User: The target is a lasso peptide biosynthesis PqqD family chaperone from bacteria.

Target sequence: MTPLKTNLLALHAVVVATQGQISSNLAGEAVILDLASGVYYGLNEVGAKIWHLIQQPCTIQTIQQSLLQEYDVEPEICTQDLLQLLQELQAAGLINISHETPA

Starting nanobody, numbered sequentially: ELQLVESGGGLVQAGGSLTVSCAASGRTLSDFALGWSRQAPGKERELVAGISSSGRTKYADSVKGRFTISRDNAKNTLYLQMNSLKPEDTAMYYCAALNPYGVLVDALDFYAYWGQGTQVTVSG

Computed backbone of the complex, before any changes:
Amino acid sequence: MTPLKTNLLALHAVVVATQGQISSNLAGEAVILDLASGVYYGLNEVGAKIWHLIQQPCTIQTIQQSLLQEYDVEPEICTQDLLQLLQELQAAGLINISHETPA
Amino acid sequence: ELQLVESGGGLVQAGGSLTVSCAASGRTLSDFALGWSRQAPGKERELVAGISSSGRTKYADSVKGRFTISRDNAKNTLYLQMNSLKPEDTAMYYCAALNPYGVLVDALDFYAYWGQGTQVTVSG
């Protein structure tokens, strides 16, 4: 069960990293320390690129397009994995996701 | 959707060996970092072994030198070979996978997919 599903409204959502963590990039990978919990999170090269993009507000569509441009992956798999990662980061309090709710 | 099913648990004598397996379906395992965790009665779940998508491994201090994690991407299966088993290894063993963009760290919170577990009981 996933709260974020692939649809046009999800792609318009804006993602940005929260304040209150320290991160570093080493050899293309990222390590994030959440200062409030003391927990480490690690991201590989692709995940680190996603993390870099969301240091400023960025729509999910923009992130998706950047990944598809750089990597030879199936768009549906790429989107599914991206949404799953963003859901995990949101549950950990590392990002904010905002979007307009349909009327 | 990735689904994980563990098997191979059972009763074994102290000092013995056992291999547990985790069969995956819905997605291929090749892109995932994977791990084995365990939970003994009355204790917190702990990660015992992890393997990255590139094959780099990590082990908890309590199992180093005794446990070996491996993967067979052609069979879409993860393995844990457990040697020199001790009564304190008795636990429910769970297979888990990180998001494909994650790397091995100690935080269990980053494991997105979990199996139902297989029981390992070490007597003696």
């Amino acid at each position: 069960m996933t709260p974020l599903k692939t649809n046009l409204l999800a792609l318009h959502a804006v993602v940005v990293a929260t304040q209150g963590q320290i991160s570093s990039n080493l050899a293309g990978e990222a390590v994030i320390l959440d200062l409030a919990s003391g927990v480490y999170y690690g991201l590989n090269e692709v995940g680190a690129k996603i993390w870099h993009l969301i240091q400023q507000p960025c729509t999910i569509q923009t992130i998706q397009q950047s990944l598809l441009q750089e990597y030879d992956v199936e768009p549906e798999i790429c989107t599914q994995d991206l949404l799953q990662l963003l859901q995990e980061l949101q549950a950990a309090g590392l990002i904010n996701i905002s979007h307009e709710t349909p009327a | 959707e990735l689904q994980l099913v563990e098997s191979g648990g059972g009763l074994v004598q102290a000092g013995g060996s056992l291999t547990v397996s985790c069969a995956a379906s819905g997605r291929t395992l090749s892109d995932f970092a994977l791990g084995w965790s365990r939970q003994a009665p009355g204790k917190e779940r702990e990660l015992v072994a992890g393997i990255s998508s590139s094959g780099r491994t990590k082990y908890a201090d309590s199992v180093k030198g005794r446990f070996t994690i491996s993967r067979d991407n052609a069979k879409n299966t993860l393995y844990l070979q457990m040697n020199s088993l001790k009564p304190e290894d008795t636990a429910m063993y769970y297979c888990a996978a990180l998001n494909p963009y994650g790397v091995l760290v100690d935080a269990l919170d980053f494991y997105a997919y979990w199996g139902q577990g297989t029981q390992v009981t070490v007597s003696g």

Reply: Every structure and binding outcome here is predicted rather than measured.

User: In the binder's CDR3, Y101 shares a backbone hydrogen bond with target N44 and touches V46, G47, I50, D81 and L85, while V105 touches target Y41. Does Y101F/V105L give the target a stronger partner?

Reply: No, a predicted equivalent, so the start remains the current lead. F101 keeps those contacts and adds target L82, L105 adds target G42, and binder F110 leaves target L43. The tyrosine hydroxyl seems dispensable here.

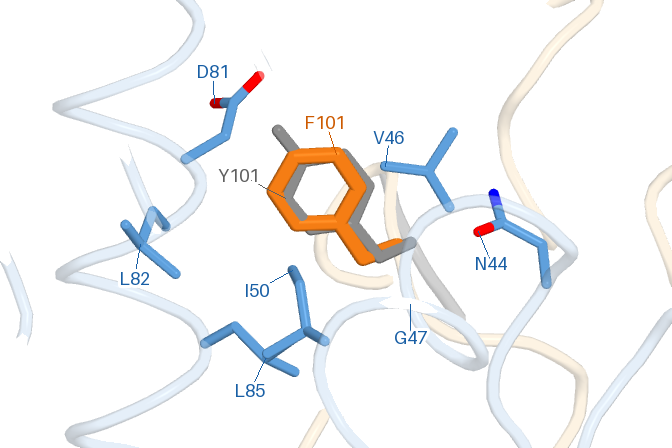
Y101F, old side chain gray and new orange, with target residues including N44, I50 and L85 in blue. Only one of the repeated predictions is pictured each time, with dashes for its possible hydrogen bonds; a bond that most other predictions lack is treated as absent in the text.

User: Binder G102 grazes target G42, L43 and N44. Is G102R likely to reinforce the interaction?

Reply: No, it likely undermines it. No reliable pose emerges, but a long, charged side chain may suit these largely nonpolar surroundings poorly.

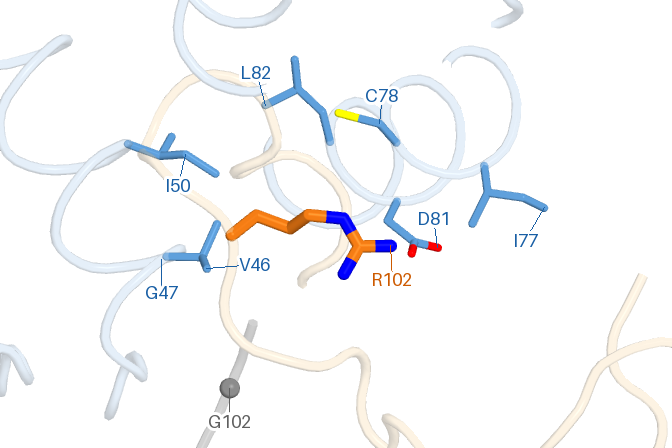
G102R overlaid on the earlier pose, near target V46, I50 and D81.

User: Binder V103 pairs backbones with target G42 and touches N44; V105 meets target Y41. Does V103Y/V105H sacrifice binding strength?

Reply: Yes, predicted strength is sacrificed. The pose is uncertain; two rings might crowd the target's strand, though neither change is isolated.

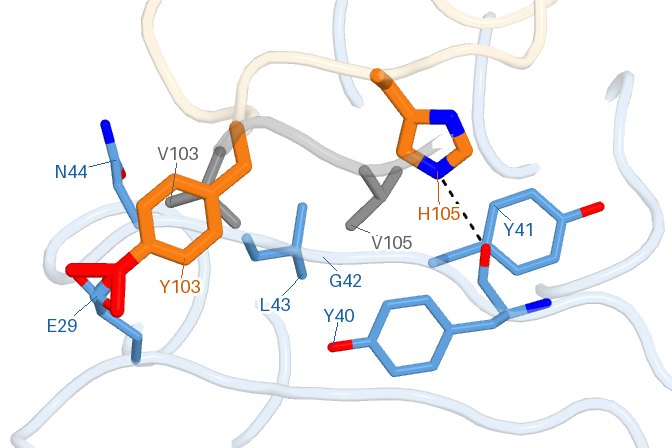
V103Y/V105H beside target Y41, G42 and N44.

User: Binder F110 rests against target Y41, L43 and L85. Does F110M compromise binding?

Reply: No, it matches the current lead in the prediction and is not kept. M110 retains only target Y41, suggesting the other contacts add little here.

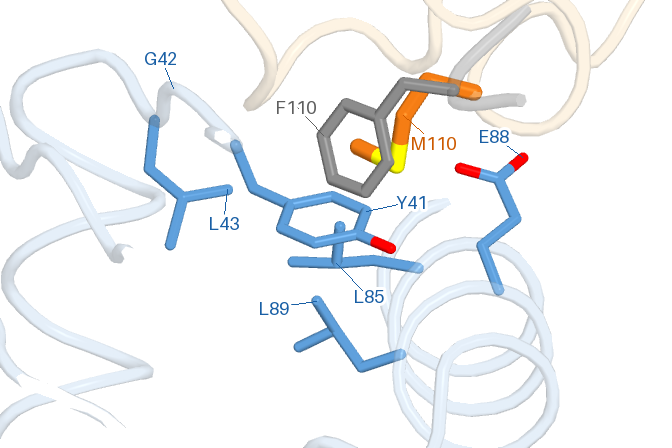
F110M with target Y41, L43 and L85.

User: Binder V103 lies against target G42 and N44, and A107 brushes target V39 and Y40. Could V103S/A107T weaken the interaction?

Reply: Unlikely; it is expected to strengthen it, and this candidate becomes the current lead. S103 keeps the backbone bond, hydrogen-bonds to target E29 and touches L43, while binder Y101 gains target L82. T107 still only brushes its neighbours. Serine's small polar side chain may help, but the credit cannot be divided.

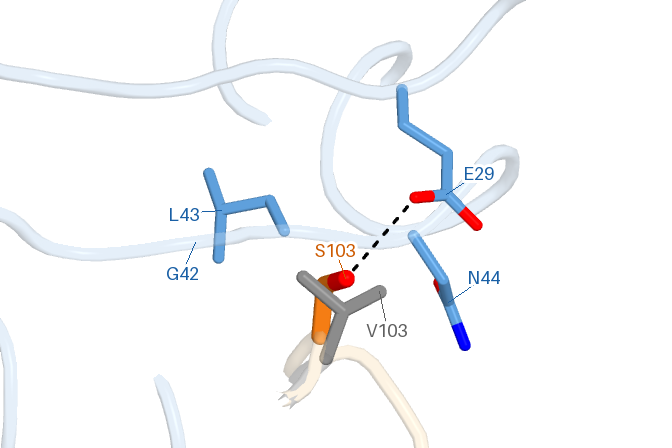
V103S among target E29, G42, L43 and N44.

User: Binder G102 still makes scant contact with target G42, L43 and N44. Which binds more tightly, the G102L candidate or the current lead?

Reply: The G102L candidate, by a large predicted margin, and it takes over as lead. L102 nestles against target L43 and L85. Binder R56 gains a salt bridge to target E29, N99 a hydrogen bond to target Q84, and L104 a backbone bond to target G42. Leucine probably fills a hydrophobic gap between strand and helix, steadying the loop.

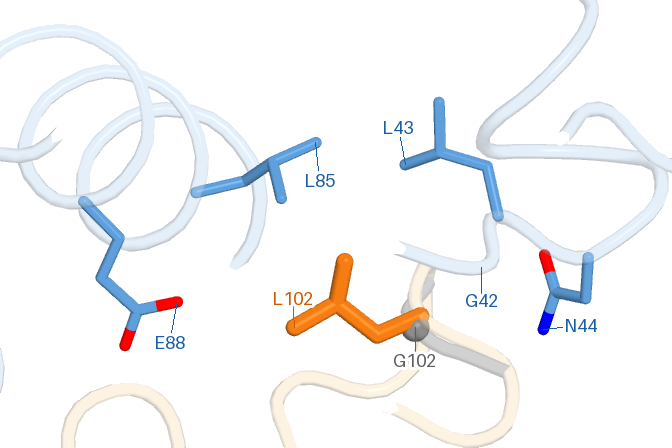
G102L with target L43 and L85.

User: Binder D106 just reaches target Y40. Does D106Y make a stronger partner?

Reply: No, a far weaker one is predicted. Y106 finds no lasting contact, and binder S103 loses target L43. That hardly explains so large a drop; aspartate may support the loop's shape.

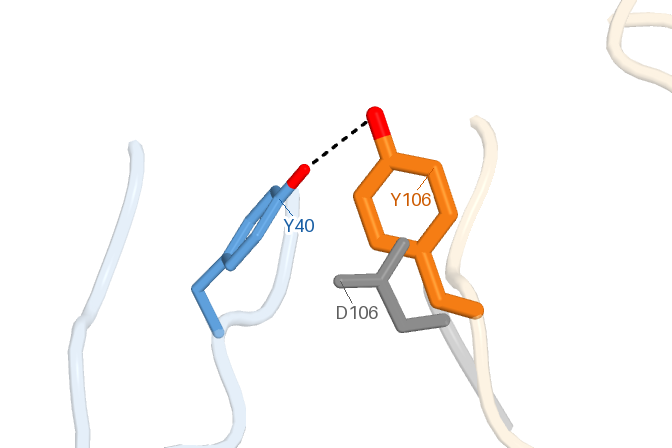
D106Y beside target Y40.

User: Binder N99 hydrogen-bonds to target Q84 and the D81 backbone, and touches L85. Is N99S likely to reinforce the interaction?

Reply: No, it likely undermines it severely. S99 bonds to target Q84 and E88 but loses D81 and L85. Binder L102 leaves target L43, and L104 loses its backbone bond. Serine may be too short to anchor the loop in the same place.

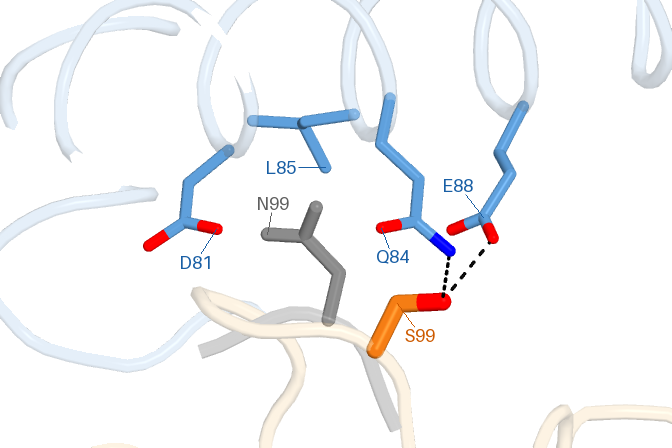
N99S with target D81, Q84, L85 and E88.

User: Binder V105 and F110 both touch target Y41, and F110 now also meets target E88, L89 and A92. Does V105Y/F110H sacrifice strength?

Reply: Yes, a great deal of computed strength. Y105 has no stable contact, and binder L104 loses its backbone bond. H110 keeps target Y41 and bonds to the Y40 backbone, but leaves the helix. Lost nonpolar packing at either position could contribute.

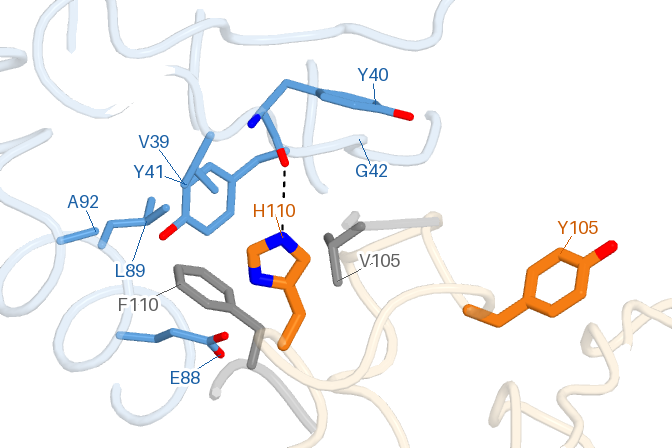
V105Y/F110H near target Y40, Y41, L89 and A92.

User: Binder F110 spans target Y41, E88, L89 and A92, while A112 skims target Q84 and E88. Does F110S/A112P compromise binding?

Reply: Yes, it compromises predicted binding. P112 meets target Q84, but S110 merely grazes E88. Losing the large hydrophobic side chain is a plausible cause, though proline may also constrain the backbone.

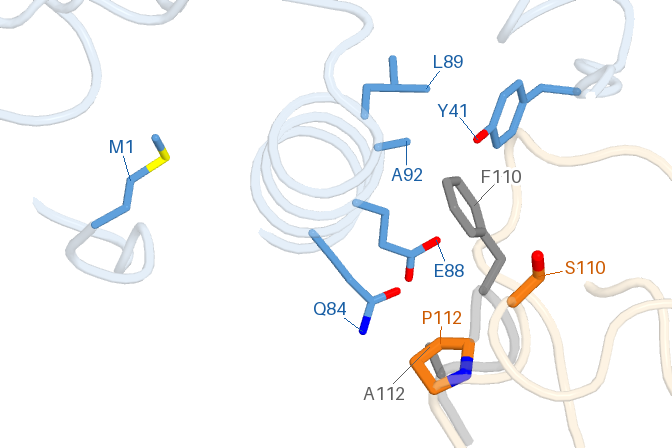
F110S/A112P with target Y41, Q84 and E88.

User: Binder D109 has no consistent target contact. Could D109E weaken the interaction?

Reply: Yes, it is predicted to weaken it. E109 makes none either, so contacts do not explain the result.

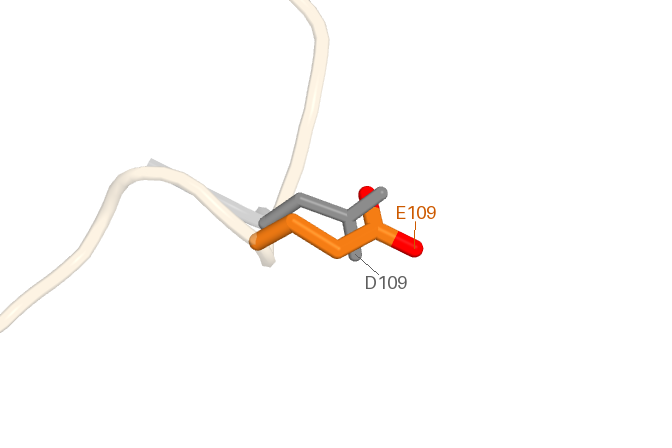
D109E, with no target residue close enough to draw.

User: Binder V105 leans on target Y41. Which binds more tightly, the candidate with V105L alone or the current lead?

Reply: The current lead, by far, as modelled. L105 adds target G42, but the binder loses R56's salt bridge and L104's backbone bond. The start lacks both, which may be why it tolerates leucine alongside Y101F.

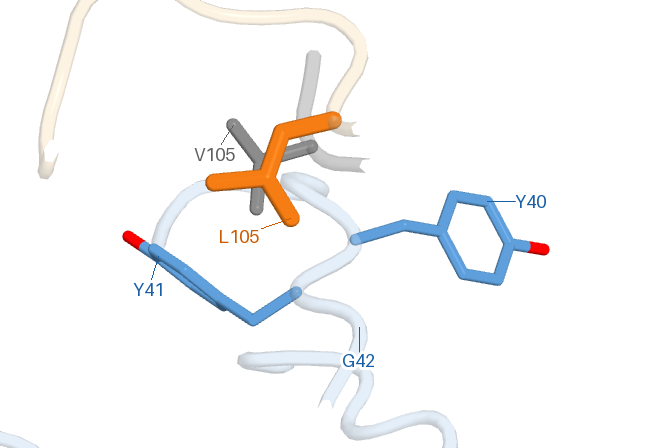
V105L beside target Y40, Y41 and G42.

User: Binder V105 and F110 share target Y41, with F110 also reaching the helix at E88, L89 and A92. Does V105I/F110L make a stronger partner?

Reply: No, a weaker one in the prediction. I105 holds no steady contact, L110 keeps only target Y41, and binder L104 again loses its backbone bond. Disturbed strand pairing may be responsible.

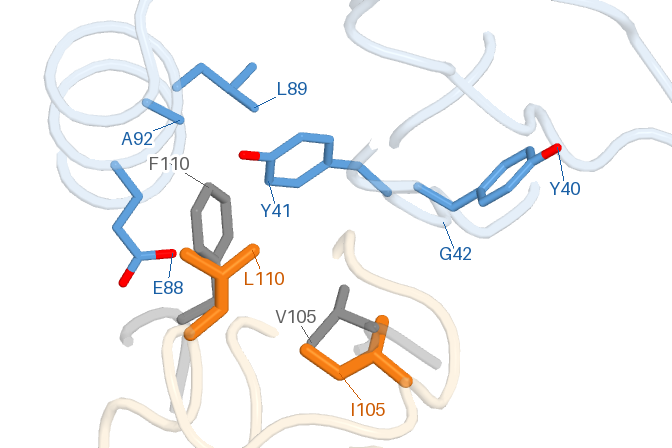
V105I/F110L with target Y41, G42 and E88.

User: Is F110L alone, replacing the ring against target Y41, E88, L89 and A92, likely to reinforce the interaction?

Reply: No, it likely leaves it as is, so F110 stays. L110 touches target Y41 and E88, apparently enough. This points to V105I as the liability in the previous pair.

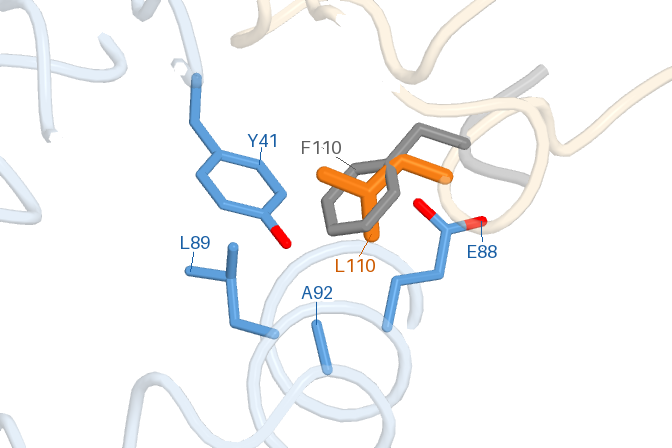
F110L among target Y41, E88, L89 and A92.

User: Binder Y111 makes no persistent target contact. Does Y111L sacrifice strength?

Reply: Yes, modelled strength falls. L111 also stays off the target, yet binder S103 loses target L43 and L104 its backbone bond. The tyrosine may brace the loop from within.

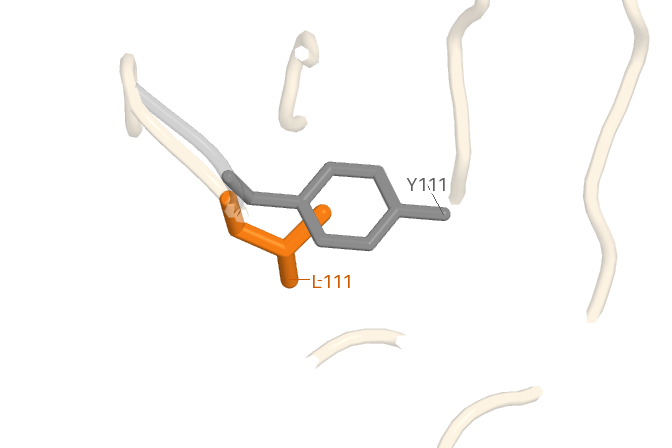
Y111L, with no target residue within drawing range.

User: Binder A112 only skims target Q84 and E88. Does A112I compromise binding?

Reply: No, it is a predicted improvement and joins the current lead. I112 settles against both residues, probably because its larger side chain reaches their nonpolar stems.

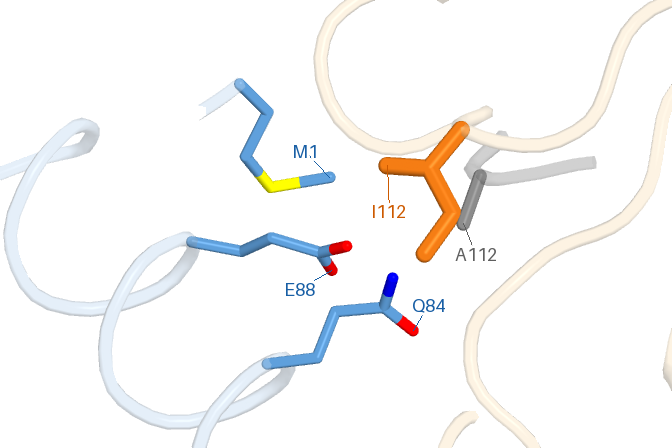
A112I with target M1, Q84 and E88.

User: Binder L102 sits against target L43 and L85. Could L102Y weaken the interaction?

Reply: Yes, it is expected to weaken it greatly. Y102 keeps both contacts and hydrogen-bonds to target E88, but binder F110 loses target L89 and S103's contacts shift. The ring may be too bulky for a space that suits leucine.

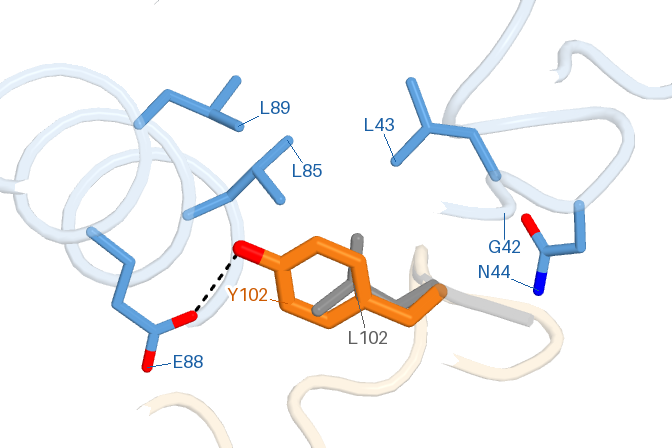
L102Y near target L43, L85, E88 and L89.

User: Binder S103 pairs backbones with target G42 and touches L43. Which binds more tightly, the S103T candidate or the current lead?

Reply: The current lead, according to the prediction. T103 adds another bond to target G42 and touches N44, but binder N99 loses its bond to target Q84. A branched side chain may nudge the loop out of position.

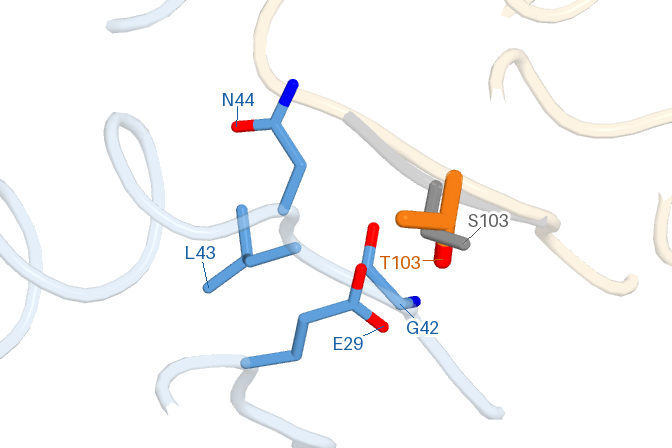
S103T beside target G42, L43 and N44.

User: Which candidate ranks best overall?

Reply: The one carrying G102L/V103S/A107T/A112I, predicted to bind far better than the start, with a confidently modelled interface.

Its sequence: ELQLVESGGGLVQAGGSLTVSCAASGRTLSDFALGWSRQAPGKERELVAGISSSGRTKYADSVKGRFTISRDNAKNTLYLQMNSLKPEDTAMYYCAALNPYLSLVDTLDFYIYWGQGTQVTVSG

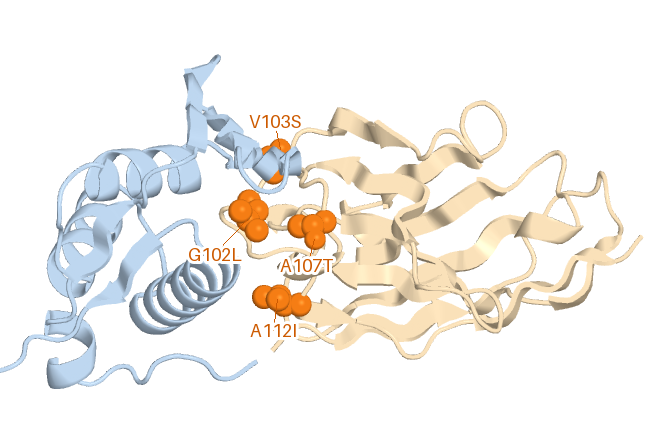
The whole complex, target pale blue and binder pale orange, with side chains that differ from the start as orange spheres.

User: What does this target want from a binder?

Reply: The predictions favor a CDR3 that pairs with the target's strand while covering the neighbouring helices. Binder S103 and L104 make backbone bonds to target G42, D106 to target Y40, and Y101 to target N44. Outside that loop, binder R27 and R56 form salt bridges with target D81 and E29, respectively.

On the binder, they favor asparagine at 99, an aromatic ring at 101 and, above all, leucine at 102 against target L43 and L85. Small serine suits 103, valine suits 105, a sizeable hydrophobic residue suits 110, and isoleucine suits 112.

They disfavor arginine or tyrosine at 102, extra bulk at 103 or 105, and the changes D106Y, D109E and Y111L, even though those positions touch the target little or not at all. An added hydrogen bond seems a poor trade when it unsettles the rest of the loop.